Designing a minibinder against a Comamonadaceae peptidase domain

A phenylalanine sits in the middle of our binding site, on a strand whose backbone is open to a partner, with a tyrosine and a leucine to either side. It belongs to our target, a Peptidase S24/S26A/S26B/S26C domain-containing protein from Comamonadaceae. Every structure and binding effect we discuss is predicted by computation, and none is measured at the bench.

The target sequence is: MVMIPTTVPVNRYTFALRVQGDSMEPRFTEGMLLIVEPELDPQPGDYVIVKNGSEETTFKQLIKDGADWYLKPLNPRYPIRALGKDTIVGVVRGVTEQFR

Our starting minibinder, 92 residues long, is: GKKKAEVNVYLIKEEKPKDELFGIPAGIYELDELEKIIDEQIEKSEDEEKEILKKLKELLKIAEENGGEFVNITVKDENGEELLMRIRFIED

The predicted pose of the binder on its target:
Amino acid sequence: MVMIPTTVPVNRYTFALRVQGDSMEPRFTEGMLLIVEPELDPQPGDYVIVKNGSEETTFKQLIKDGADWYLKPLNPRYPIRALGKDTIVGVVRGVTEQFR
Amino acid sequence: GKKKAEVNVYLIKEEKPKDELFGIPAGIYELDELEKIIDEQIEKSEDEEKEILKKLKELLKIAEENGGEFVNITVKDENGEELLMRIRFIED
């Protein structure tokens, strides 16, 4: 099998995660399904999945302030934190919701 | 209970099923069984295939730990045709 690059965006991987906790309320509530694309280039304002050095996964909004990057929970009860050395796993491109 | 995963492989344009991709057969697996198969294929593979399989393993672990529904991989063959492997988590 031969891989032939094209001029189209890289979208080789797509995966789906569930929102856990309330740090991204009110926009995202627990149990919502997030569609994530690891190869999208993150931009300021994107929603991202991030992995820290302890293999913990978090869901936040990516913010740029000057030359520095931050992870912003949409729920104001939670603190904004620097991206630091954490790894962006992918960009959230969509969400689905179950109403039971 | 143990989670299971269903592996499907398709030629995307025709939605034509394929038996396997990267040495991973289509089928339903216990999740730990599938992980072993992926590890074996990583060991046997080289270059781009190895990197894709390593990424697949990483994404599967993240999805499993976070209530995930699926992981999809799209690749192109030598004719430019796209192949899709979809690994879907199954709950009993």

The binder's fourth strand, from E69 to T74, pairs with the target backbone at A16, T14 and R12. Its second helix lies across target Y13 and that phenylalanine, F15, while the loop between helix and strand meets target L17 and R18. Each variant is made from the best design so far, the working design, and is compared with it.

We begin with E48D, and predicted binding stays about the same. In the binder's helix, the glutamate forms a salt bridge with target R12, which the shorter aspartate gives up. Binder N66 meanwhile gains a hydrogen bond to target T57, so the bridge may be either of little value or compensated. We keep E48.

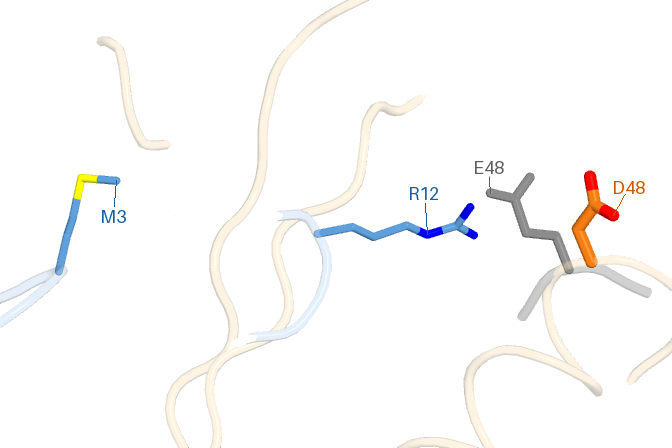
E48D is shown with target M3 and R12, the old side chain in gray, the new one in orange and the target residues in blue. Throughout, dashed lines are the polar contacts of just the one model drawn; the text counts only contacts that most of the models share.

K55Q is predicted to bind about as tightly as the working design. Lysine and glutamine both rest against target Y13 from the helix, which suggests that this contact needs no positive charge. Elsewhere, binder N66 settles against target T57, and binder E58 comes near the similarly charged target E55. The lysine stays.

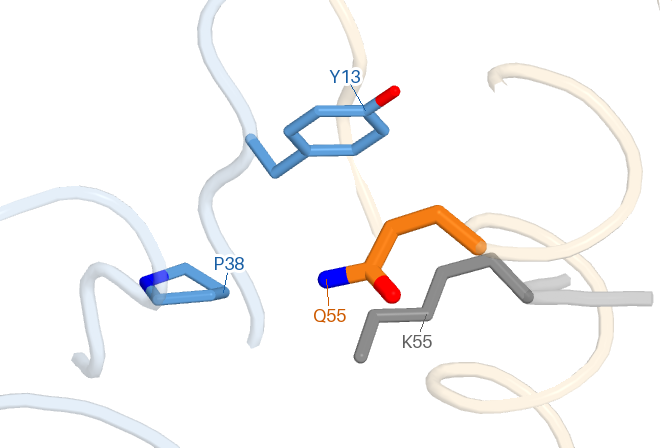
Binder mutation K55Q appears beside target Y13 and P38.

With L83M, we have neither a better nor a poorer predicted binder. This position is on the binder's fifth strand, where neither side chain makes lasting contact with the target, and we leave it as leucine.

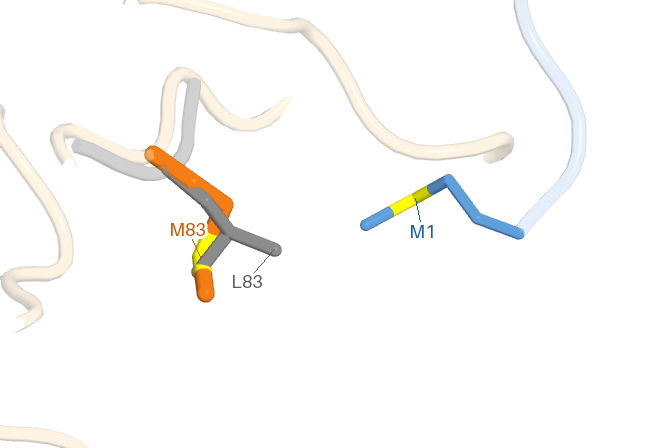
L83M is drawn with target M1.

Now take N66S, which is predicted to bind far more weakly. The asparagine, in the binder's connecting loop, lies against target L17 and shares a backbone hydrogen bond with target R18. With serine, the binder has no reliable placement on the target, so we cannot inspect new contacts. Serine offers the same backbone groups, so the likely loss is the reach or hydrogen bonding of the asparagine side chain. We retain N66.

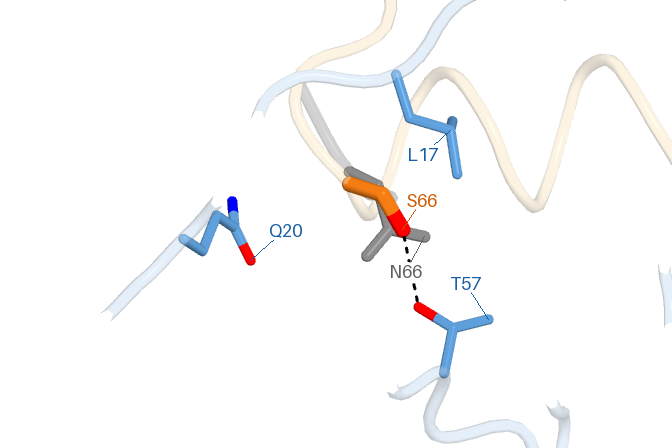
N66S is shown among target L17, Q20 and T57.

F70W leaves predicted binding essentially unchanged. On the pairing strand, either ring lies against target T14, F15, A16 and I35, and the backbone bond to target A16 survives. In the loop, the bond to target R18 passes from binder N66 to G67. There seems to be room for a larger aromatic ring but no reward for it, and F70 remains.

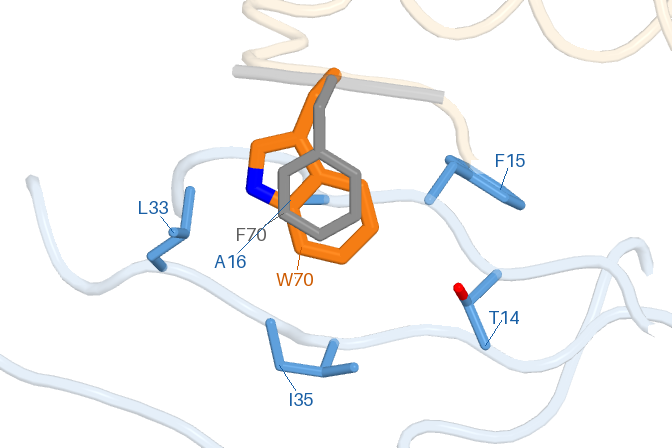
F70W appears with target T14, F15, A16, L33 and I35.

The variant K55L+E58Q+N66E+K76T is a much poorer predicted binder. In the working design, binder K55 touches target Y13, binder E58 pairs with the charge of target K51, and binder N66 meets target L17 and R18. Binder K76 has no regular partner. After the mutations, the complex is too uncertain to read. The serine result makes position 66 a suspect, but we cannot separate these changes, and we carry none forward.

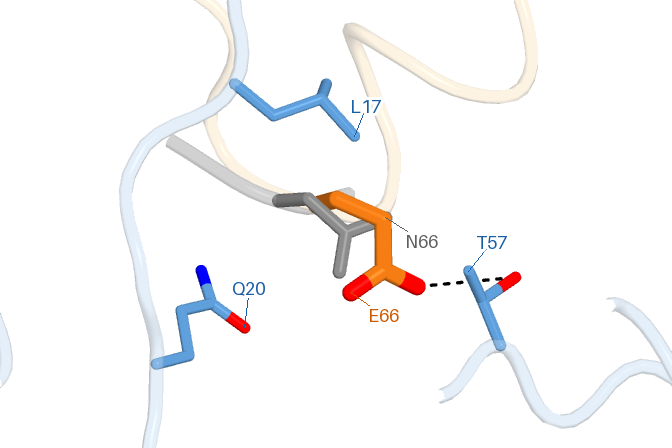
N66E, one mutation of this variant, is drawn with target L17, Q20 and T57.

I73Q is predicted to bind more weakly. The isoleucine extends from the pairing strand onto target Y13, whereas the glutamine variant finds no dependable binding arrangement. A polar amide is plausibly a poor substitute for a branched hydrocarbon against that ring, so isoleucine stays.

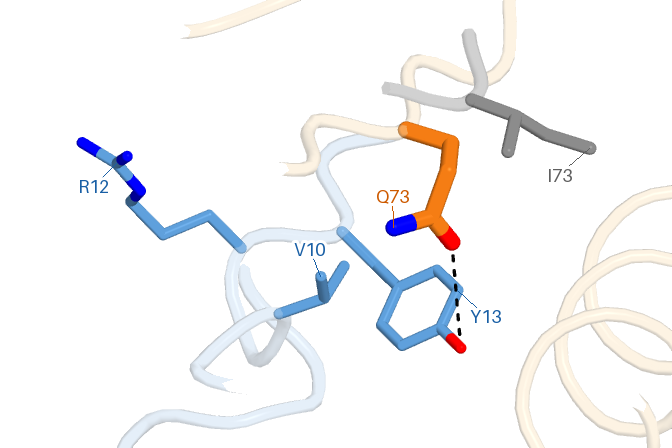
I73Q is shown near target V10, R12 and Y13.

Its neighbor's mutation, N72R, gives a better predicted binder. Both residues make a backbone hydrogen bond with target T14, but arginine also lays its side chain against that threonine. The long chain may help by covering more surface over an existing strand pairing. In the loop, binder N66 gains contact with target T57 and binder G67 takes over the bond to target R18, though we saw those shifts with F70W to no benefit. R72 enters the working design.

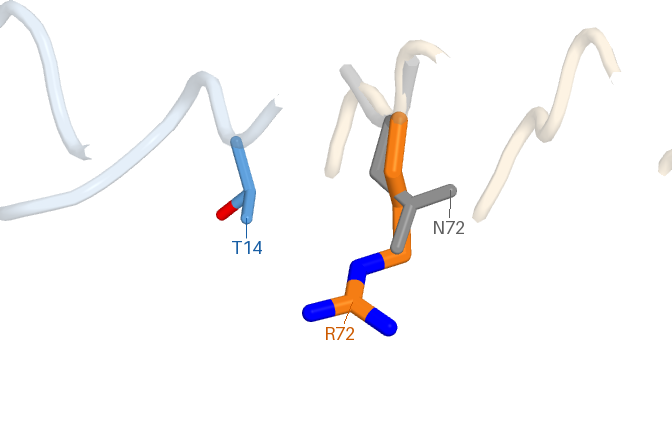
N72R is pictured with target T14.

With V71F, the design is predicted to bind more weakly. Valine on the pairing strand touches target F15, and phenylalanine reaches both F15 and Y13. But next door, binder F70 loses its own contact with target F15. The bulky ring probably disturbs a close fit, a reminder that touching another residue need not improve an interface. We stay with valine.

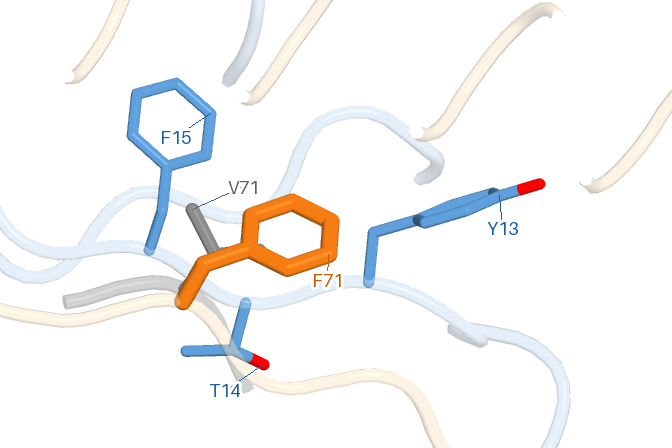
V71F is shown alongside target Y13, T14 and F15.

E69N makes no appreciable difference to predicted binding. At the start of the pairing strand, glutamate lies against target R18 and L33 and forms a salt bridge with that arginine. Asparagine keeps the L33 contact and the backbone bond to target A16 but lets go of R18, whose backbone bond returns from binder G67 to N66. This salt bridge appears dispensable. The working design is unchanged.

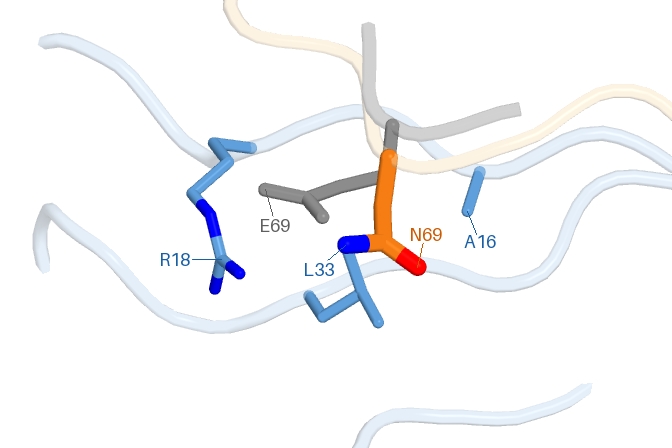
E69N appears with target A16, R18 and L33.

Back in the helix, A63V is predicted to bind more tightly. Alanine only grazes target L17, while valine sits against both L17 and F15. The added methyl groups seem to fill spare room over this hydrophobic patch, and the gain comes even though binder G67 loses its backbone bond to target R18. We carry V63 forward with R72.

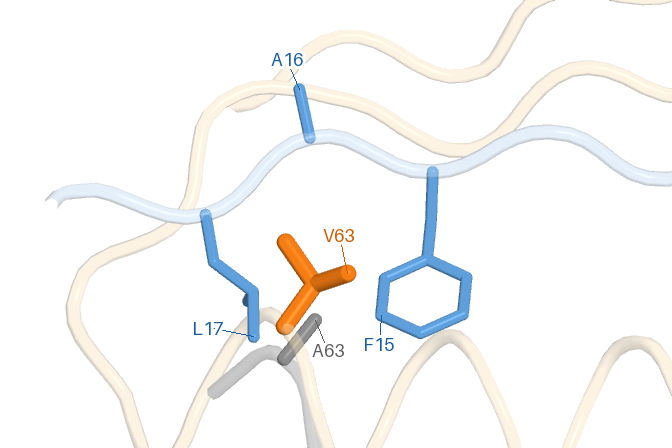
A63V is drawn beside target F15, A16 and L17.

K55E is a poorer predicted binder. The helix still touches target Y13 through this position, so a lost contact there does not explain it. Binder E58 now approaches the target's E55, but that also happens with the harmless K55Q. One possibility is that reversing the charge, unlike simply removing it, makes this acidic neighborhood too repulsive. The mutation is set aside.

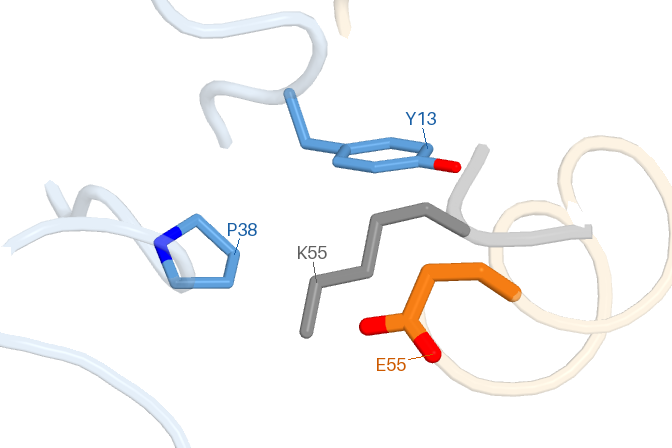
Binder mutation K55E is shown with target Y13 and P38.

For E49D, predicted binding is about level with the working design. Neither acid holds a contact with the target from this helix position, and the charge is conserved. We keep the glutamate.

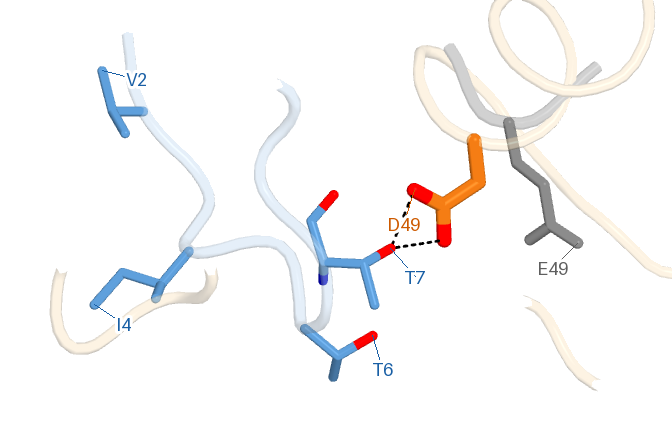
E49D is pictured with target V2, I4, T6 and T7.

K61I is an equally good predicted binder, or nearly so. It trades a charged helix residue for a hydrophobic one, but neither engages the target. Added hydrocarbon presumably helps only where it has something to lie against, and K61 remains.

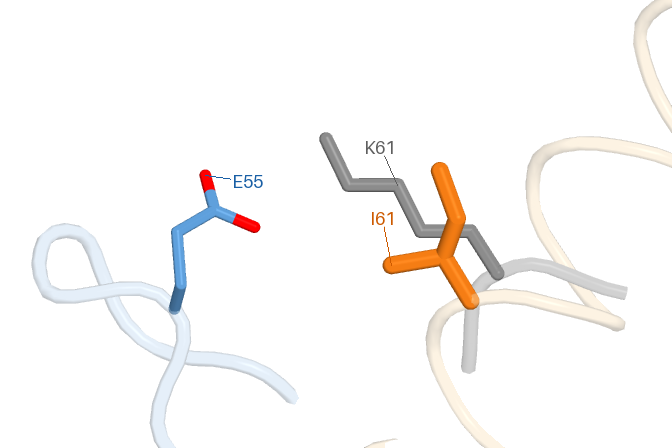
K61I is drawn with target E55.

G68P is predicted to bind far more weakly. This loop glycine only brushes target A16 and L17, and with proline the binder cannot be placed with confidence. Such light contacts hardly explain the loss, so we look to the backbone. Glycine can adopt angles that proline cannot, and proline also lacks an amide hydrogen. The turn into the pairing strand may need that freedom, and we keep G68.

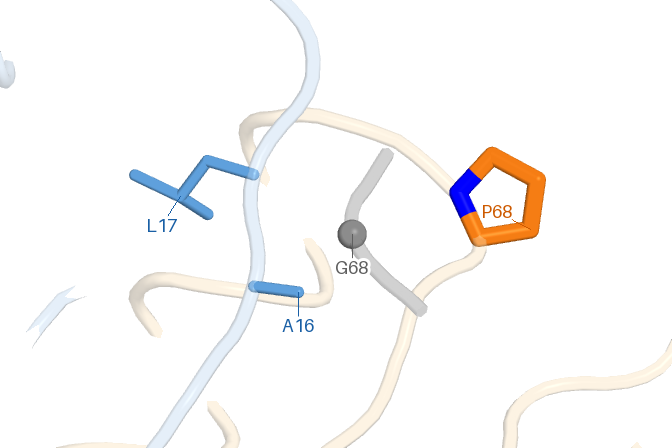
G68P appears next to target A16 and L17.

The variant G1S+K55G+E65N+E69V is a better predicted binder. Binder positions 1 and 65 lie in loops, without lasting target contacts before or after. Glycine at binder position 55 all but gives up target Y13. Valine at 69 loses the salt bridge to target R18, yet keeps its packing with R18 and L33 and its backbone bond to A16, and now rests against A16 too.

Elsewhere, binder I52 gains a backbone hydrogen bond to target Y13, binder I62 meets target K51, and binder N66 bonds to the backbone of target E55. Valine suits a strand, and removing the lysine side chain might let the helix settle differently, but no single mutation can take the credit. All four join the working design.

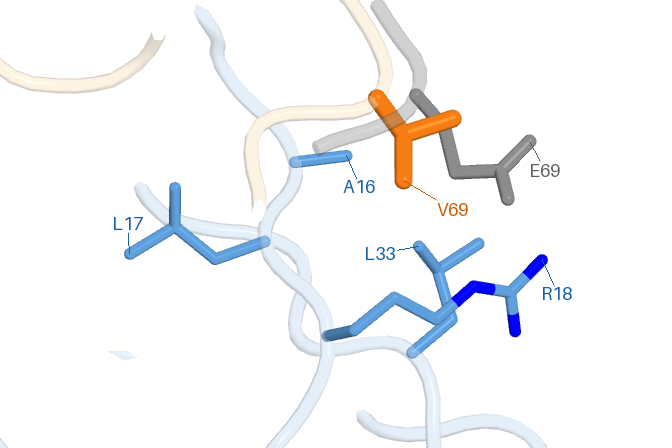
E69V, one mutation of this variant, is shown with target A16, L17, R18 and L33.

E58W+G67L+F70L+R72T is predicted to bind much more weakly. Binder E58, by now only skimming target K51, becomes a tryptophan that reaches target V2 and V89. Leucine at 67 adds contact with target Q20 and preserves the backbone bond to target R18, which glycine is again making in the working design.

On the strand, binder L70 and T72 keep their backbone bonds, but the packing of F70 on target F15 and A16 is gone, as are the packing and extra hydrogen bond of R72 on target T14. Binder N66 trades its bonds to the backbone of target E55 and T57 for contact with L17, and binder V69 leaves target R18. These losses plausibly outweigh the new contacts, although we cannot assign the damage to one mutation. We adopt none of them.

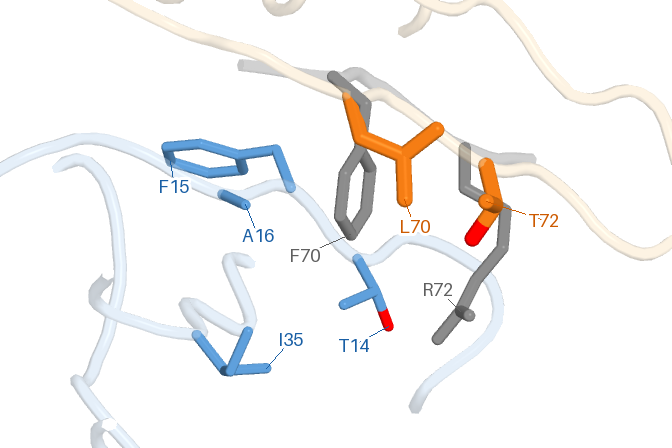
F70L and R72T are drawn with target T14, F15, A16 and I35.

With E20S, predicted binding is much as it was. The position lies in a binder loop away from the interface, where neither residue engages the target, and the glutamate stays.

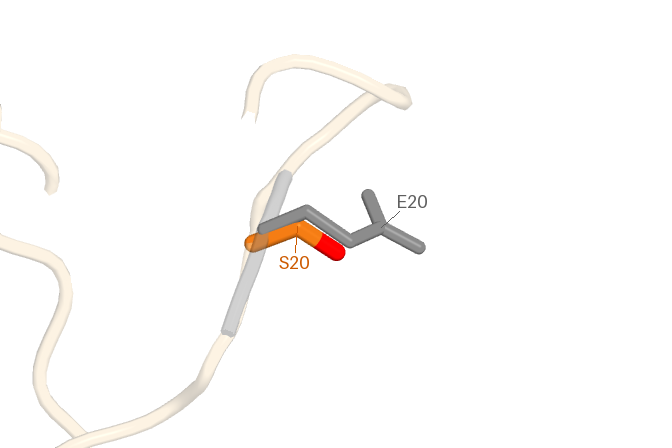
E20S is shown alone, with no target residue near enough to draw.

Our best design overall is therefore G1S+K55G+A63V+E65N+E69V+N72R. It is predicted to bind far more tightly than the starting design, and its interface is modelled with confidence.

Its sequence is: SKKKAEVNVYLIKEEKPKDELFGIPAGIYELDELEKIIDEQIEKSEDEEKEILKGLKELLKIVENNGGVFVRITVKDENGEELLMRIRFIED

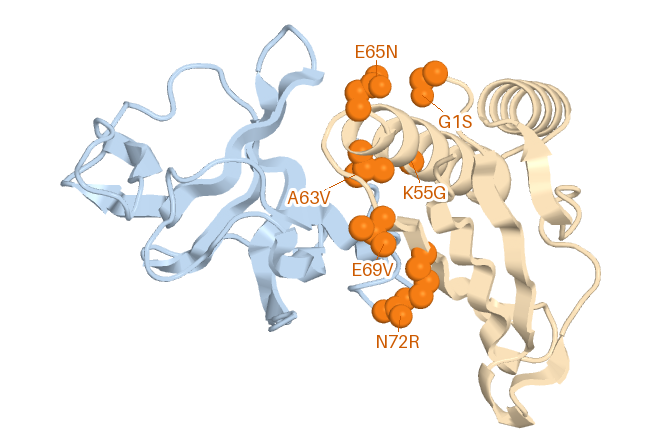
The whole final complex shows the target in pale blue and the binder in pale orange, with side chains that differ from the start as orange spheres.

So what does this target want? The predictions favor a binder strand that pairs with target R12, T14 and A16 and covers the surrounding surface with well-fitted side chains. On the binder, that means an aromatic ring at 70, a compact valine at 71, a long arginine at 72 and a hydrophobic isoleucine at 73. Valine is accommodated at 69, where no charge seems necessary.

From the helix, they favor hydrophobic side chains, with binder L59 and V63 covering the target's Y13, F15 and L17 patch, binder I52 against target R12, and binder I62 against target K51 and V89. In the loop, they favor glycine at 68 and asparagine at 66, which in the final model bonds to target E55 and T57.

The predictions argue against serine at binder position 66, proline at 68, a bulky ring at 71, a polar amide at 73 and glutamate at 55. They show little dependence on the salt bridges from binder positions 48 and 69, and favor snug packing around an intact strand pairing and the loop that leads into it.